The target is a DUF6869 domain-containing protein from Piscinibacter sp.

Target sequence: MKYHERLEQAGDLTGSTNVADEYLWAIERLDDVVTKYPEDGWRLVMELFMLARSDYQLACLASGALEDLLARHGRDLIDRVEQTASMNARFRETLAAVWQNAIADDVWASIKRVVGSPGAA

Starting nanobody, numbered sequentially along its chain: EVQLVESGGGLVQPGGSLRLSCTASGMSSIILGMGWYRQAPGNQRELAATINILGRTNYADSVKGRFTISRDKNTVYLQMNSLKPEDTAVYYCHLRSLGRGATTEEYWGQGTQVTVSS

This is the structural model for those sequences.
């Protein structure tokens, strides 16, 4: 897989700044998978979420592959999204950076509830 | 604090072009995206074009193929070609940023008038 090869190359080349560039590249290359294959898409998005080392990387994940996954397959995945967000504050923060764009209104309403629920004011 | 300064609006004939720009200053957090929304008199504000942190764009159907959004650091541009009277509106710069403590924040410019009239 091209993403795996790019991530390995970043780790071999230099320090943390090159790793960040490869993370962004991986997010962009993930779009085909998240569009076509919701189960693989969810798994890979969660793997990138766990690998992220900065708020910038998570903002990029939210704006790319995570948004696309929710736009294409949000109804199939919303229960998992809600469960993960309830157990992981970092994931809830990442979800907060997602724009609606093509995300269906019902899925978006559920996302807004989950993002707003931990602070209950 | 964060401020958005728009420029480039004005009066133009149908078929003409305008280029809007908006510069964000006072930023201390990650910009998730920037864009342009517009509001004609008596209507609700609506999306015209956005560009996110990855450079991905989203356009209203009514402007696709005629408007092009781009971003250079803290400045967003909207190239508006083949303008129509229906494009007449106040255009507002919009910025969405990562906030403190797992929040996001939105900022709006004061708006710039675009008038397309013969």
């Amino acid at each position: 897989m091209k993403y795996h090869e790019r991530l390995e190359q970043a780790g071999d080349l230099t320090g943390s700044t090159n790793v960040a560039d490869e993370y962004l590249w991986a997010i962009e290359r993930l779009d085909d998978v998240v569009t076509k294959y919701p189960e693989d898409g969810w798994r890979l998005v969660m793997e990138l979420f766990m690998l992220a080392r900065s708020d910038y990387q998570l903002a990029c994940l939210a704006s790319g592959a995570l948004e696309d996954l929710l736009a294409r397959h949000g109804r199939d995945l919303i229960d998992r999204v809600e469960q993960t967000a309830s157990m992981n504050a970092r994931f809830r923060e990442t979800l907060a950076a997602v724009w609606q764009n093509a995300i269906a209104d019902d899925v978006w309403a559920s996302i807004k509830r989950v993002v707003g629920s931990p602070g209950a004011a | 604090e964060v401020q958005l300064v728009e420029s480039g609006g004005g009066l133009v004939q149908p078929g003409g072009s305008l280029r809007l720009s908006c510069t964000a200053s006072g930023m201390s957090s990650i910009i998730l995206g920037m864009g342009w929304y517009r509001q004609a008199p008596g209507n609700q504000r609506e999306l015209a074009a956005t560009i996110n942190i990855l450079g991905r764009t989203n356009y209203a159907d009514s402007v696709k193929g005629r408007f092009t959004i781009s971003r250079d650091k803290n400045t967003v541009y909207l190239q508006m070609n083949s303008l129509k009277p229906e494009d007449t509106a106040v255009y507002y710069c919009h910025l969405r940023s990562l906030g403190r403590g797992a929040t996001t924040e939105e900022y709006w410019g004061q708006g710039t008038q675009v008038t397309v009239s013969s």

None of these binders has been made or tested, so every structure and binding effect is a prediction.

## Mutant 1

Q: Is T57A/T104V predicted to be deleterious to binding?

A: No, it is predicted to be advantageous, and it replaces the starting design as the incumbent. In the binder's CDR3, V104 rests against target A96 as threonine did, and trading a hydroxyl for a methyl may suit that nonpolar neighbour. Position 57, in CDR2, has no stable contact before or after, while binder N52 gains one with target W99. Neither mutation can be credited alone.

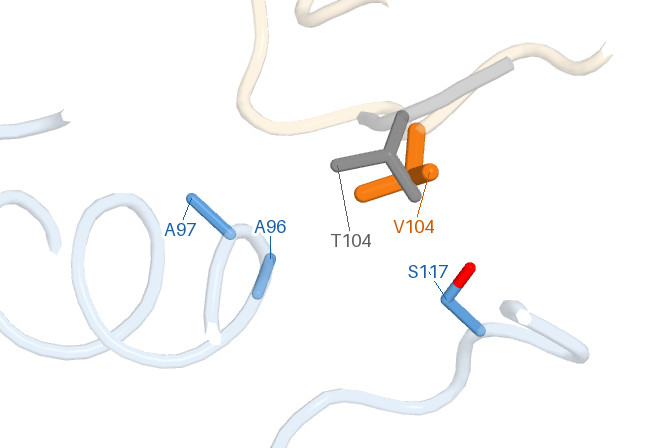
T104V near target A96, A97 and S117, with the old side chain gray, the new one orange and target residues blue. In every panel, a dashed line is a polar contact in that particular model; the discussion ignores those that don't recur across predictions.

## Mutant 2

Q: Where does L32I/T50D land relative to the incumbent?

A: Far below it in predicted binding, with no reliable bound structure. In the incumbent, L32 of CDR1 lies against target A59 and A97, and T50 of CDR2 against target W99. Isoleucine branches closer to the backbone and may fit the alanines poorly, while aspartate would bring a charge beside an aromatic ring.

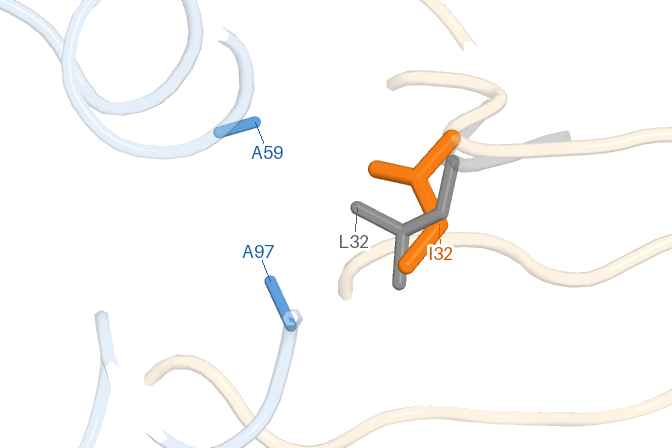
L32I overlaid on the incumbent's pose, beside target A59 and A97.

## Mutant 3

Q: Is the interaction with the target likely to be reinforced by I53Y?

A: No, it is predicted to be severely undermined. The binder's I53, in CDR2, nestles against Y56, A59 and C60 on a target helix. The mutant cannot be placed with confidence, which suggests that this patch accepts a compact hydrocarbon but lacks room for a long aromatic side chain.

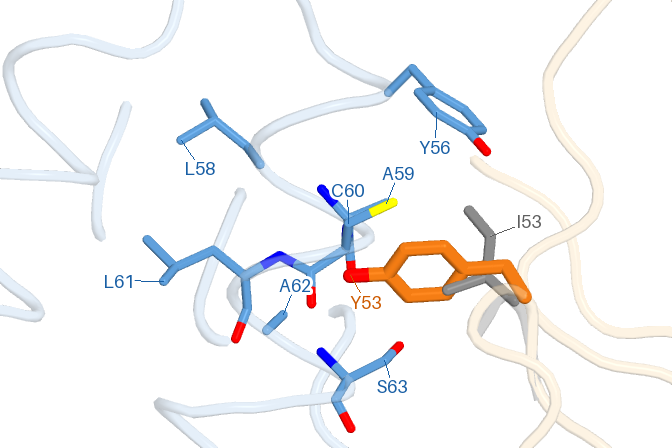
I53Y overlaid on the incumbent's pose, near target Y56, A59, C60 and S63.

## Mutant 4

Q: Does R96L/A102G leave the nanobody binding better or worse than the incumbent?

A: Far worse, by prediction, and no convincing complex emerges. In the incumbent's CDR3, R96 hydrogen-bonds to the backbone of target A96 and lies against target W99, while A102 meets target E93. Leucine's side chain cannot donate that hydrogen bond, although this pair alone does not tell us which mutation does the harm.

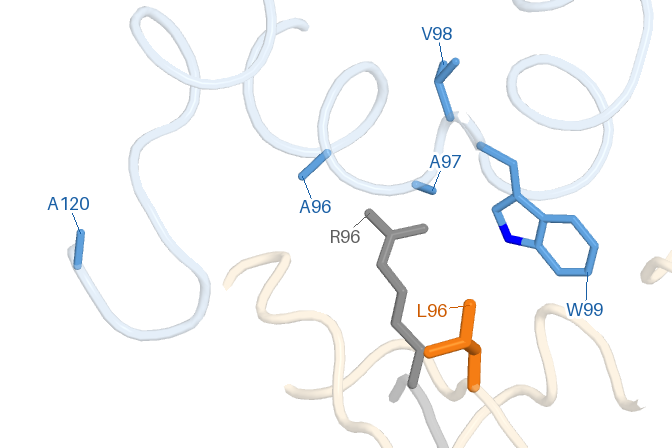
R96L with target A96, A97, V98 and W99.

## Mutant 5

Q: Up, down or flat: how does G33N/N52L affect binding?

A: Predicted binding goes sharply down. Binder G33 in CDR1 only grazes target W99, and binder N52 in CDR2 sits against it. With no trustworthy structure for the mutant, we can only infer that a side chain at 33 crowds the tryptophan, or that leucine is a poor substitute for the small polar amide at 52.

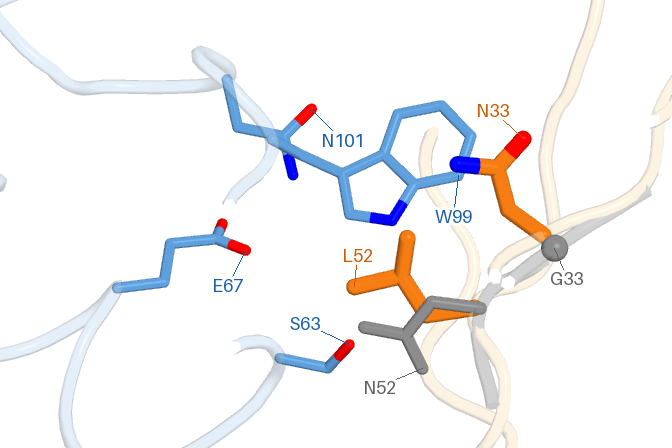
G33N/N52L overlaid on the incumbent's pose, near target S63, E67, W99 and N101.

## Mutant 6

Q: Is R56L deleterious to binding of the target?

A: Yes, it is predicted to be strongly deleterious, leaving the binder's placement uncertain. The incumbent's R56, in CDR2, forms salt bridges with target D31 and D68. Leucine is shorter and uncharged, so it can pair with neither. As this is the only mutation, the positive charge probably matters a great deal.

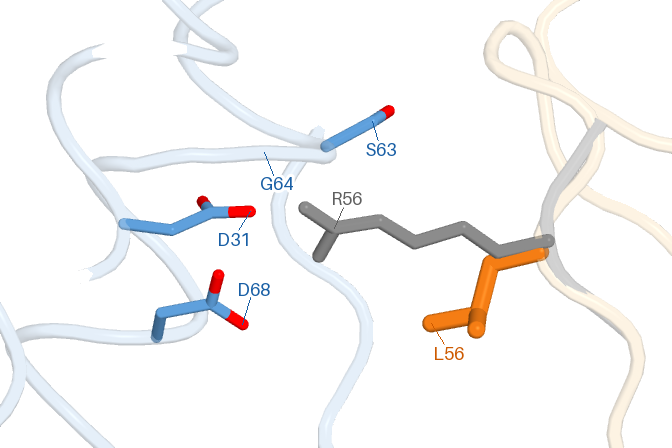
R56L overlaid on the incumbent's pose, with target D31, S63, G64 and D68.

## Mutant 7

Q: Where does N52H/L54I/R56Y land relative to the incumbent?

A: Far below it, as computed, without a dependable pose. In the incumbent's CDR2, N52 touches target W99, L54 covers target C60 and S63, and R56 pairs with target D31 and D68. Losing the arginine could be enough, though the larger histidine and differently branched isoleucine may add to the cost.

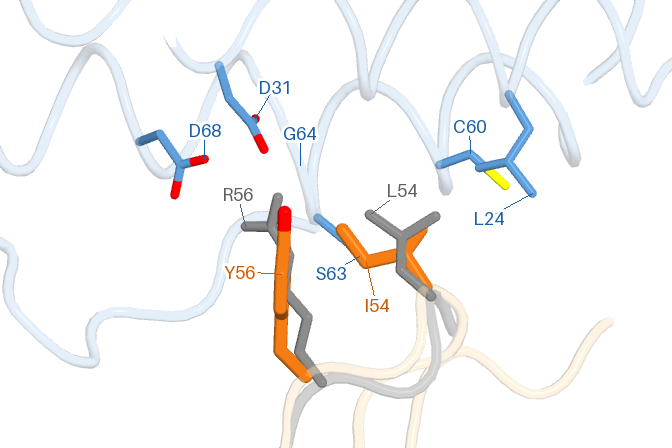
R56Y and L54I overlaid on the incumbent's pose, near target D31, C60, S63 and D68.

## Mutant 8

Q: Is T50D/N58T/R96K likely to reinforce the interaction?

A: No, it is expected to undermine it badly, and the binder finds no settled position. The incumbent's T50 and R96 both contact target W99, R96 also bonds to the backbone of target A96, and N58 in CDR2 hydrogen-bonds to target N101. Lysine keeps the charge but lacks arginine's flat guanidinium group, threonine may be too short to reach target N101, and aspartate again puts a negative charge near the tryptophan. Any of these could be responsible.

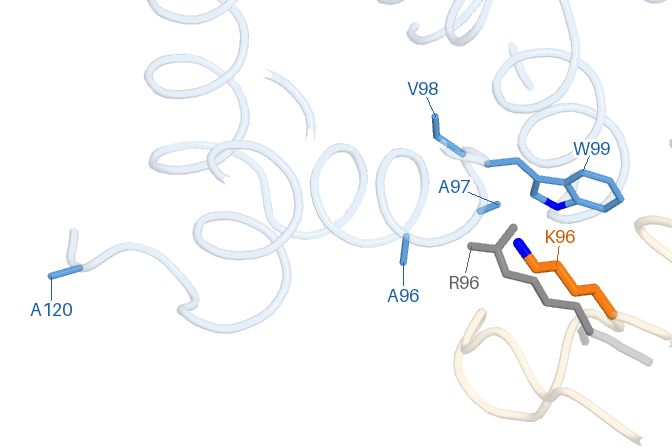
R96K with target A96, A97, V98 and W99.

## Mutant 9

Q: Does A102G on its own leave binding better or worse?

A: Better, in the prediction, so this becomes the incumbent. Binder A102 pressed against target E93, whereas glycine only brushes it. Less contact does not obviously explain a gain; perhaps glycine lets CDR3 bend more comfortably. The result also points to R96L as the harmful half of mutant 4.

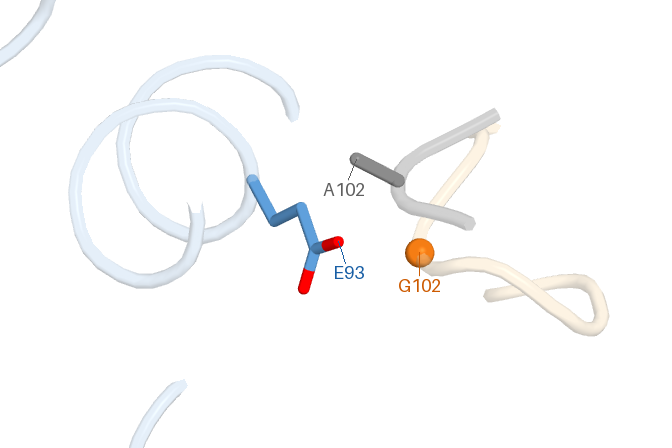
A102G beside target E93.

## Mutant 10

Q: Up, down or flat: what does S97T do to binding?

A: Predicted binding is about flat, and the incumbent stays. Neither serine nor threonine at this CDR3 position keeps a contact with the target, so the extra methyl presumably has little to act on.

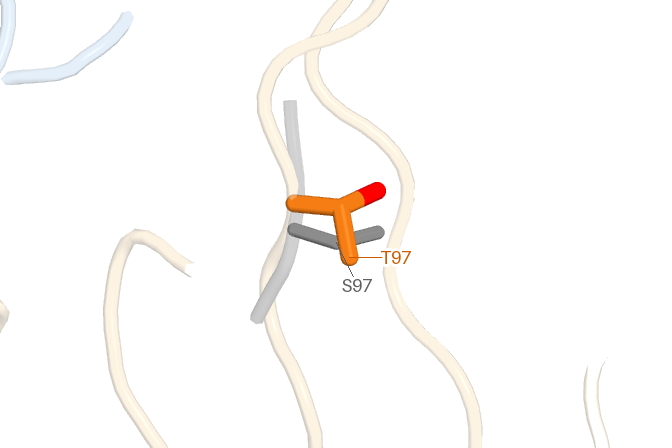
S97T, with no target residue close enough to draw.

## Mutant 11

Q: Is L32I/R56F deleterious to binding?

A: Yes, modelled binding suffers greatly, and no clear binding mode remains. In the incumbent, L32 touches target A97, while R56 salt-bridges to target D68 and hydrogen-bonds to the backbone of target S63. Phenylalanine can make neither polar interaction. L32I has now appeared in two poor mutants, but never alone, so its own effect is unresolved.

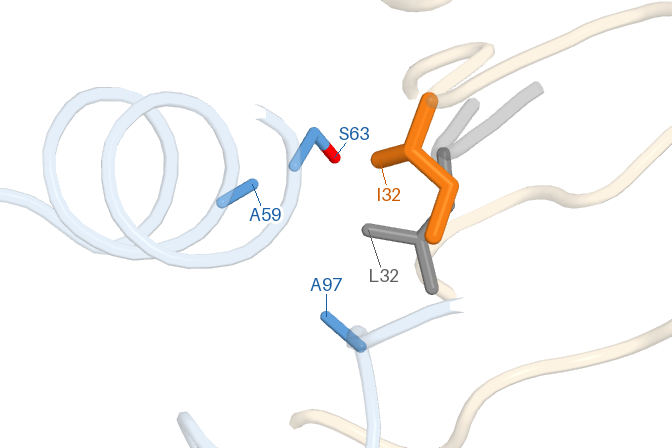
L32I with target A59, S63 and A97.

## Mutant 12

Q: Where does L54S/R96Q land against the incumbent?

A: Far below it in predicted binding, with a pose too uncertain to interpret. Binder L54 spans target L24, C60 and S63, a patch that small, polar serine would probably leave exposed. Glutamine can donate hydrogen bonds, but may lack the reach that lets binder R96 engage both target W99 and the backbone of target A96.

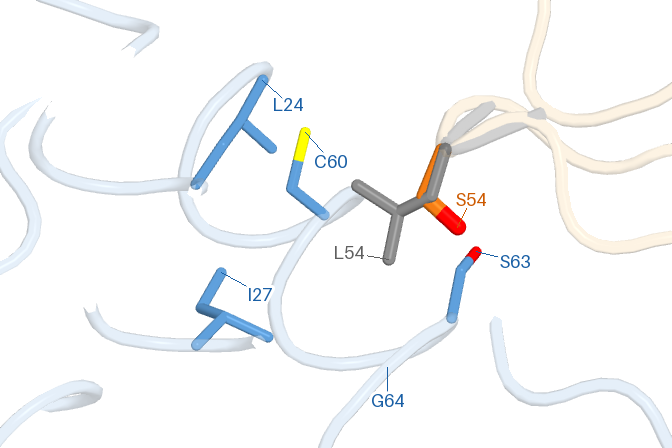
L54S overlaid on the incumbent's pose, near target L24, I27, C60 and S63.

## Mutant 13

Q: Is the interaction likely to be reinforced by E105T/E106D?

A: Yes, it is predicted to be reinforced, giving a new incumbent. Neither CDR3 position holds a lasting target contact before or after. Elsewhere, binder H94 comes to rest against target W99 as binder N52 loses that contact. The benefit may be indirect, through a shift in the loop or one fewer negative charge on a binder facing an acidic target.

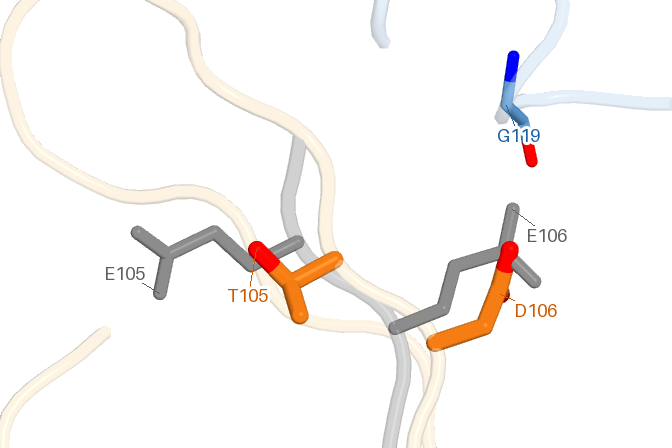
E105T/E106D with target G119.

## Mutant 14

Q: Does N52H leave binding better or worse than the incumbent's?

A: Much worse, as modelled. Binder N52 hydrogen-bonds to the backbone of target S63. Histidine keeps that bond and adds packing against target S63 and W99, so the contacts do not explain the loss. The ring may be too bulky here, and more contact need not mean a better fit.

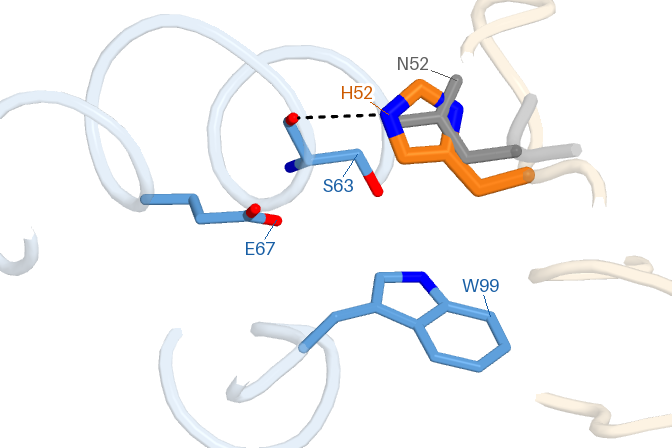
N52H with target S63, E67 and W99.

## Mutant 15

Q: Up, down or flat: how does R56L/G102Y affect binding?

A: Steeply down in the prediction, with no credible complex. The binder gives up the salt bridge from R56 to target D68, through a mutation already costly by itself. Tyrosine adds bulk where binder G102 skims target E93 and A96. It fails to compensate, but its separate effect is unknown.

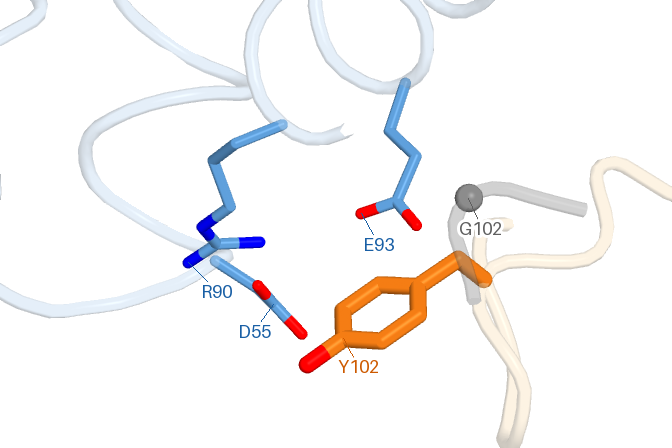
G102Y overlaid on the incumbent's pose, near target D55, R90 and E93.

## Mutant 16

Q: Is T50Q/R96M deleterious to binding of the target?

A: Yes, the computed loss is large, and the mutant has no well-defined pose. The incumbent's R96 lies against target W99, which binder T50 touches lightly. Methionine is long but lacks the positive charge that can favor an aromatic face, and glutamine at 50 may crowd the same ring.

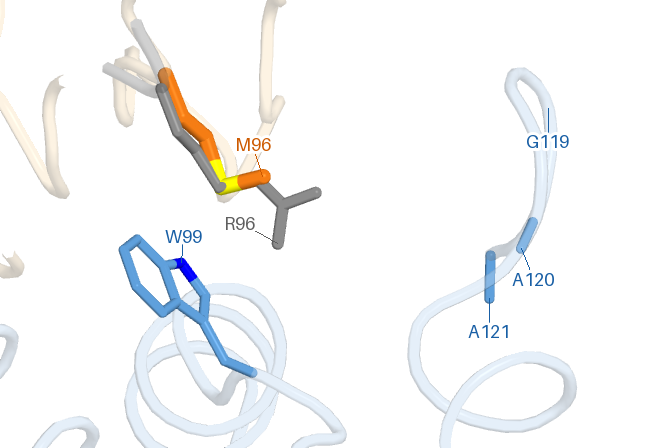
R96M with target W99, G119, A120 and A121.

## Mutant 17

Q: Where does S97T/R100A/T103I land relative to the incumbent?

A: Above it in predicted binding, and all three mutations are carried forward. None of these CDR3 positions has a persistent target contact in either design, so the contacts offer no explanation. S97T was about neutral in an earlier background, which hints that the other two, or the combination, may help shape the loop.

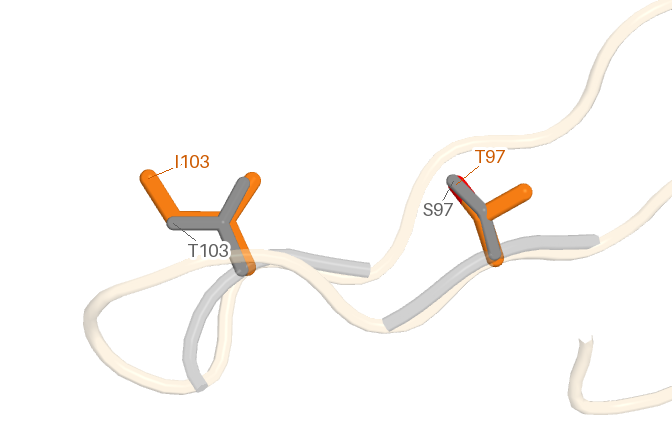
S97T and T103I, with no target residue near enough to show.

## Mutant 18

Q: Is I30V/L98V likely to reinforce the interaction?

A: No, it is predicted to undermine it heavily, and the binder can no longer be placed reliably. I30 in CDR1 leans on target D55 and Y56, while L98 in CDR3 just reaches target D55, A59 and A97. Each valine is one carbon smaller, so either or both may loosen the packing against these helices.

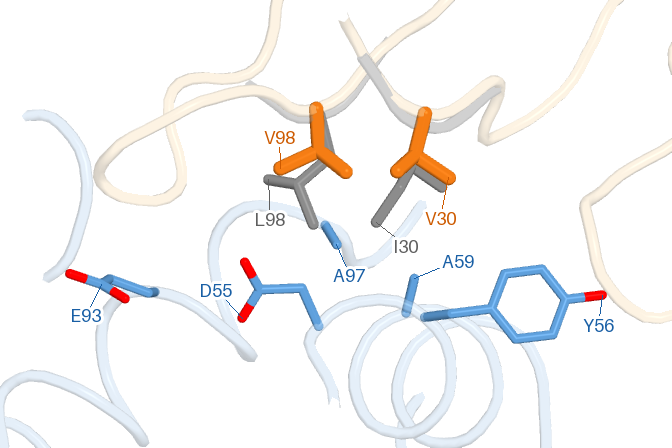
I30V/L98V overlaid on the incumbent's pose, near target D55, Y56, A59 and A97.

## What this target wants

The best design is mutant 17, which carries T57A/S97T/R100A/A102G/T103I/V104/T105/D106 in place of the original residues, the last three arising from T104V/E105T/E106D. It has a confidently modelled interface and is predicted to bind far better than the starting nanobody.

Final sequence: EVQLVESGGGLVQPGGSLRLSCTASGMSSIILGMGWYRQAPGNQRELAATINILGRANYADSVKGRFTISRDKNTVYLQMNSLKPEDTAVYYCHLRTLGAGGIVTDYWGQGTQVTVSS

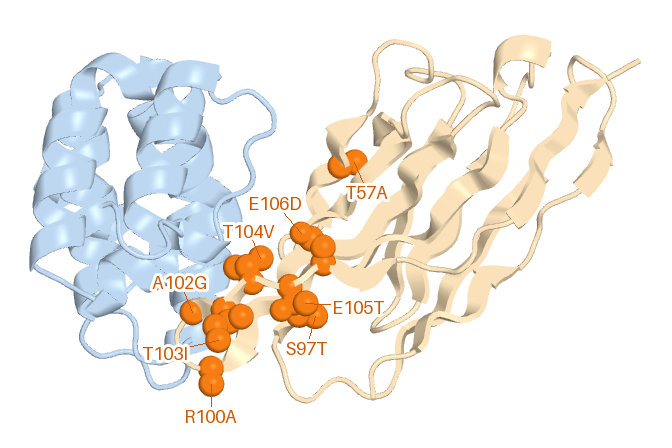
The final complex, with the target pale blue, the binder pale orange and side chains that differ from the start as orange spheres.

The predictions favor keeping the original contacts of CDR1 and CDR2. Aliphatic side chains cover the target's helices: binder I30 on target D55 and Y56, L32 on target A59 and A97, I53 on target Y56, A59 and C60, and L54 on target C60 and S63. Binder R56 supplies a positive charge for target D31 and D68, and the small amides of binder N52 and N58 bond to the backbone of target S63 and to target N101, respectively. In CDR3, H94 and R96 meet target W99, and V104 meets target A96.

On the binder, the clearest things to avoid are tyrosine at 53, histidine at 52 and loss of the arginine at 56, each shown by a single mutation. Every mutant replacing R96 also fares far worse, even with lysine, though always alongside other changes. The predicted gains all involve CDR3 positions at the edge of the interface or away from it, so that is where the predictions favor further variation.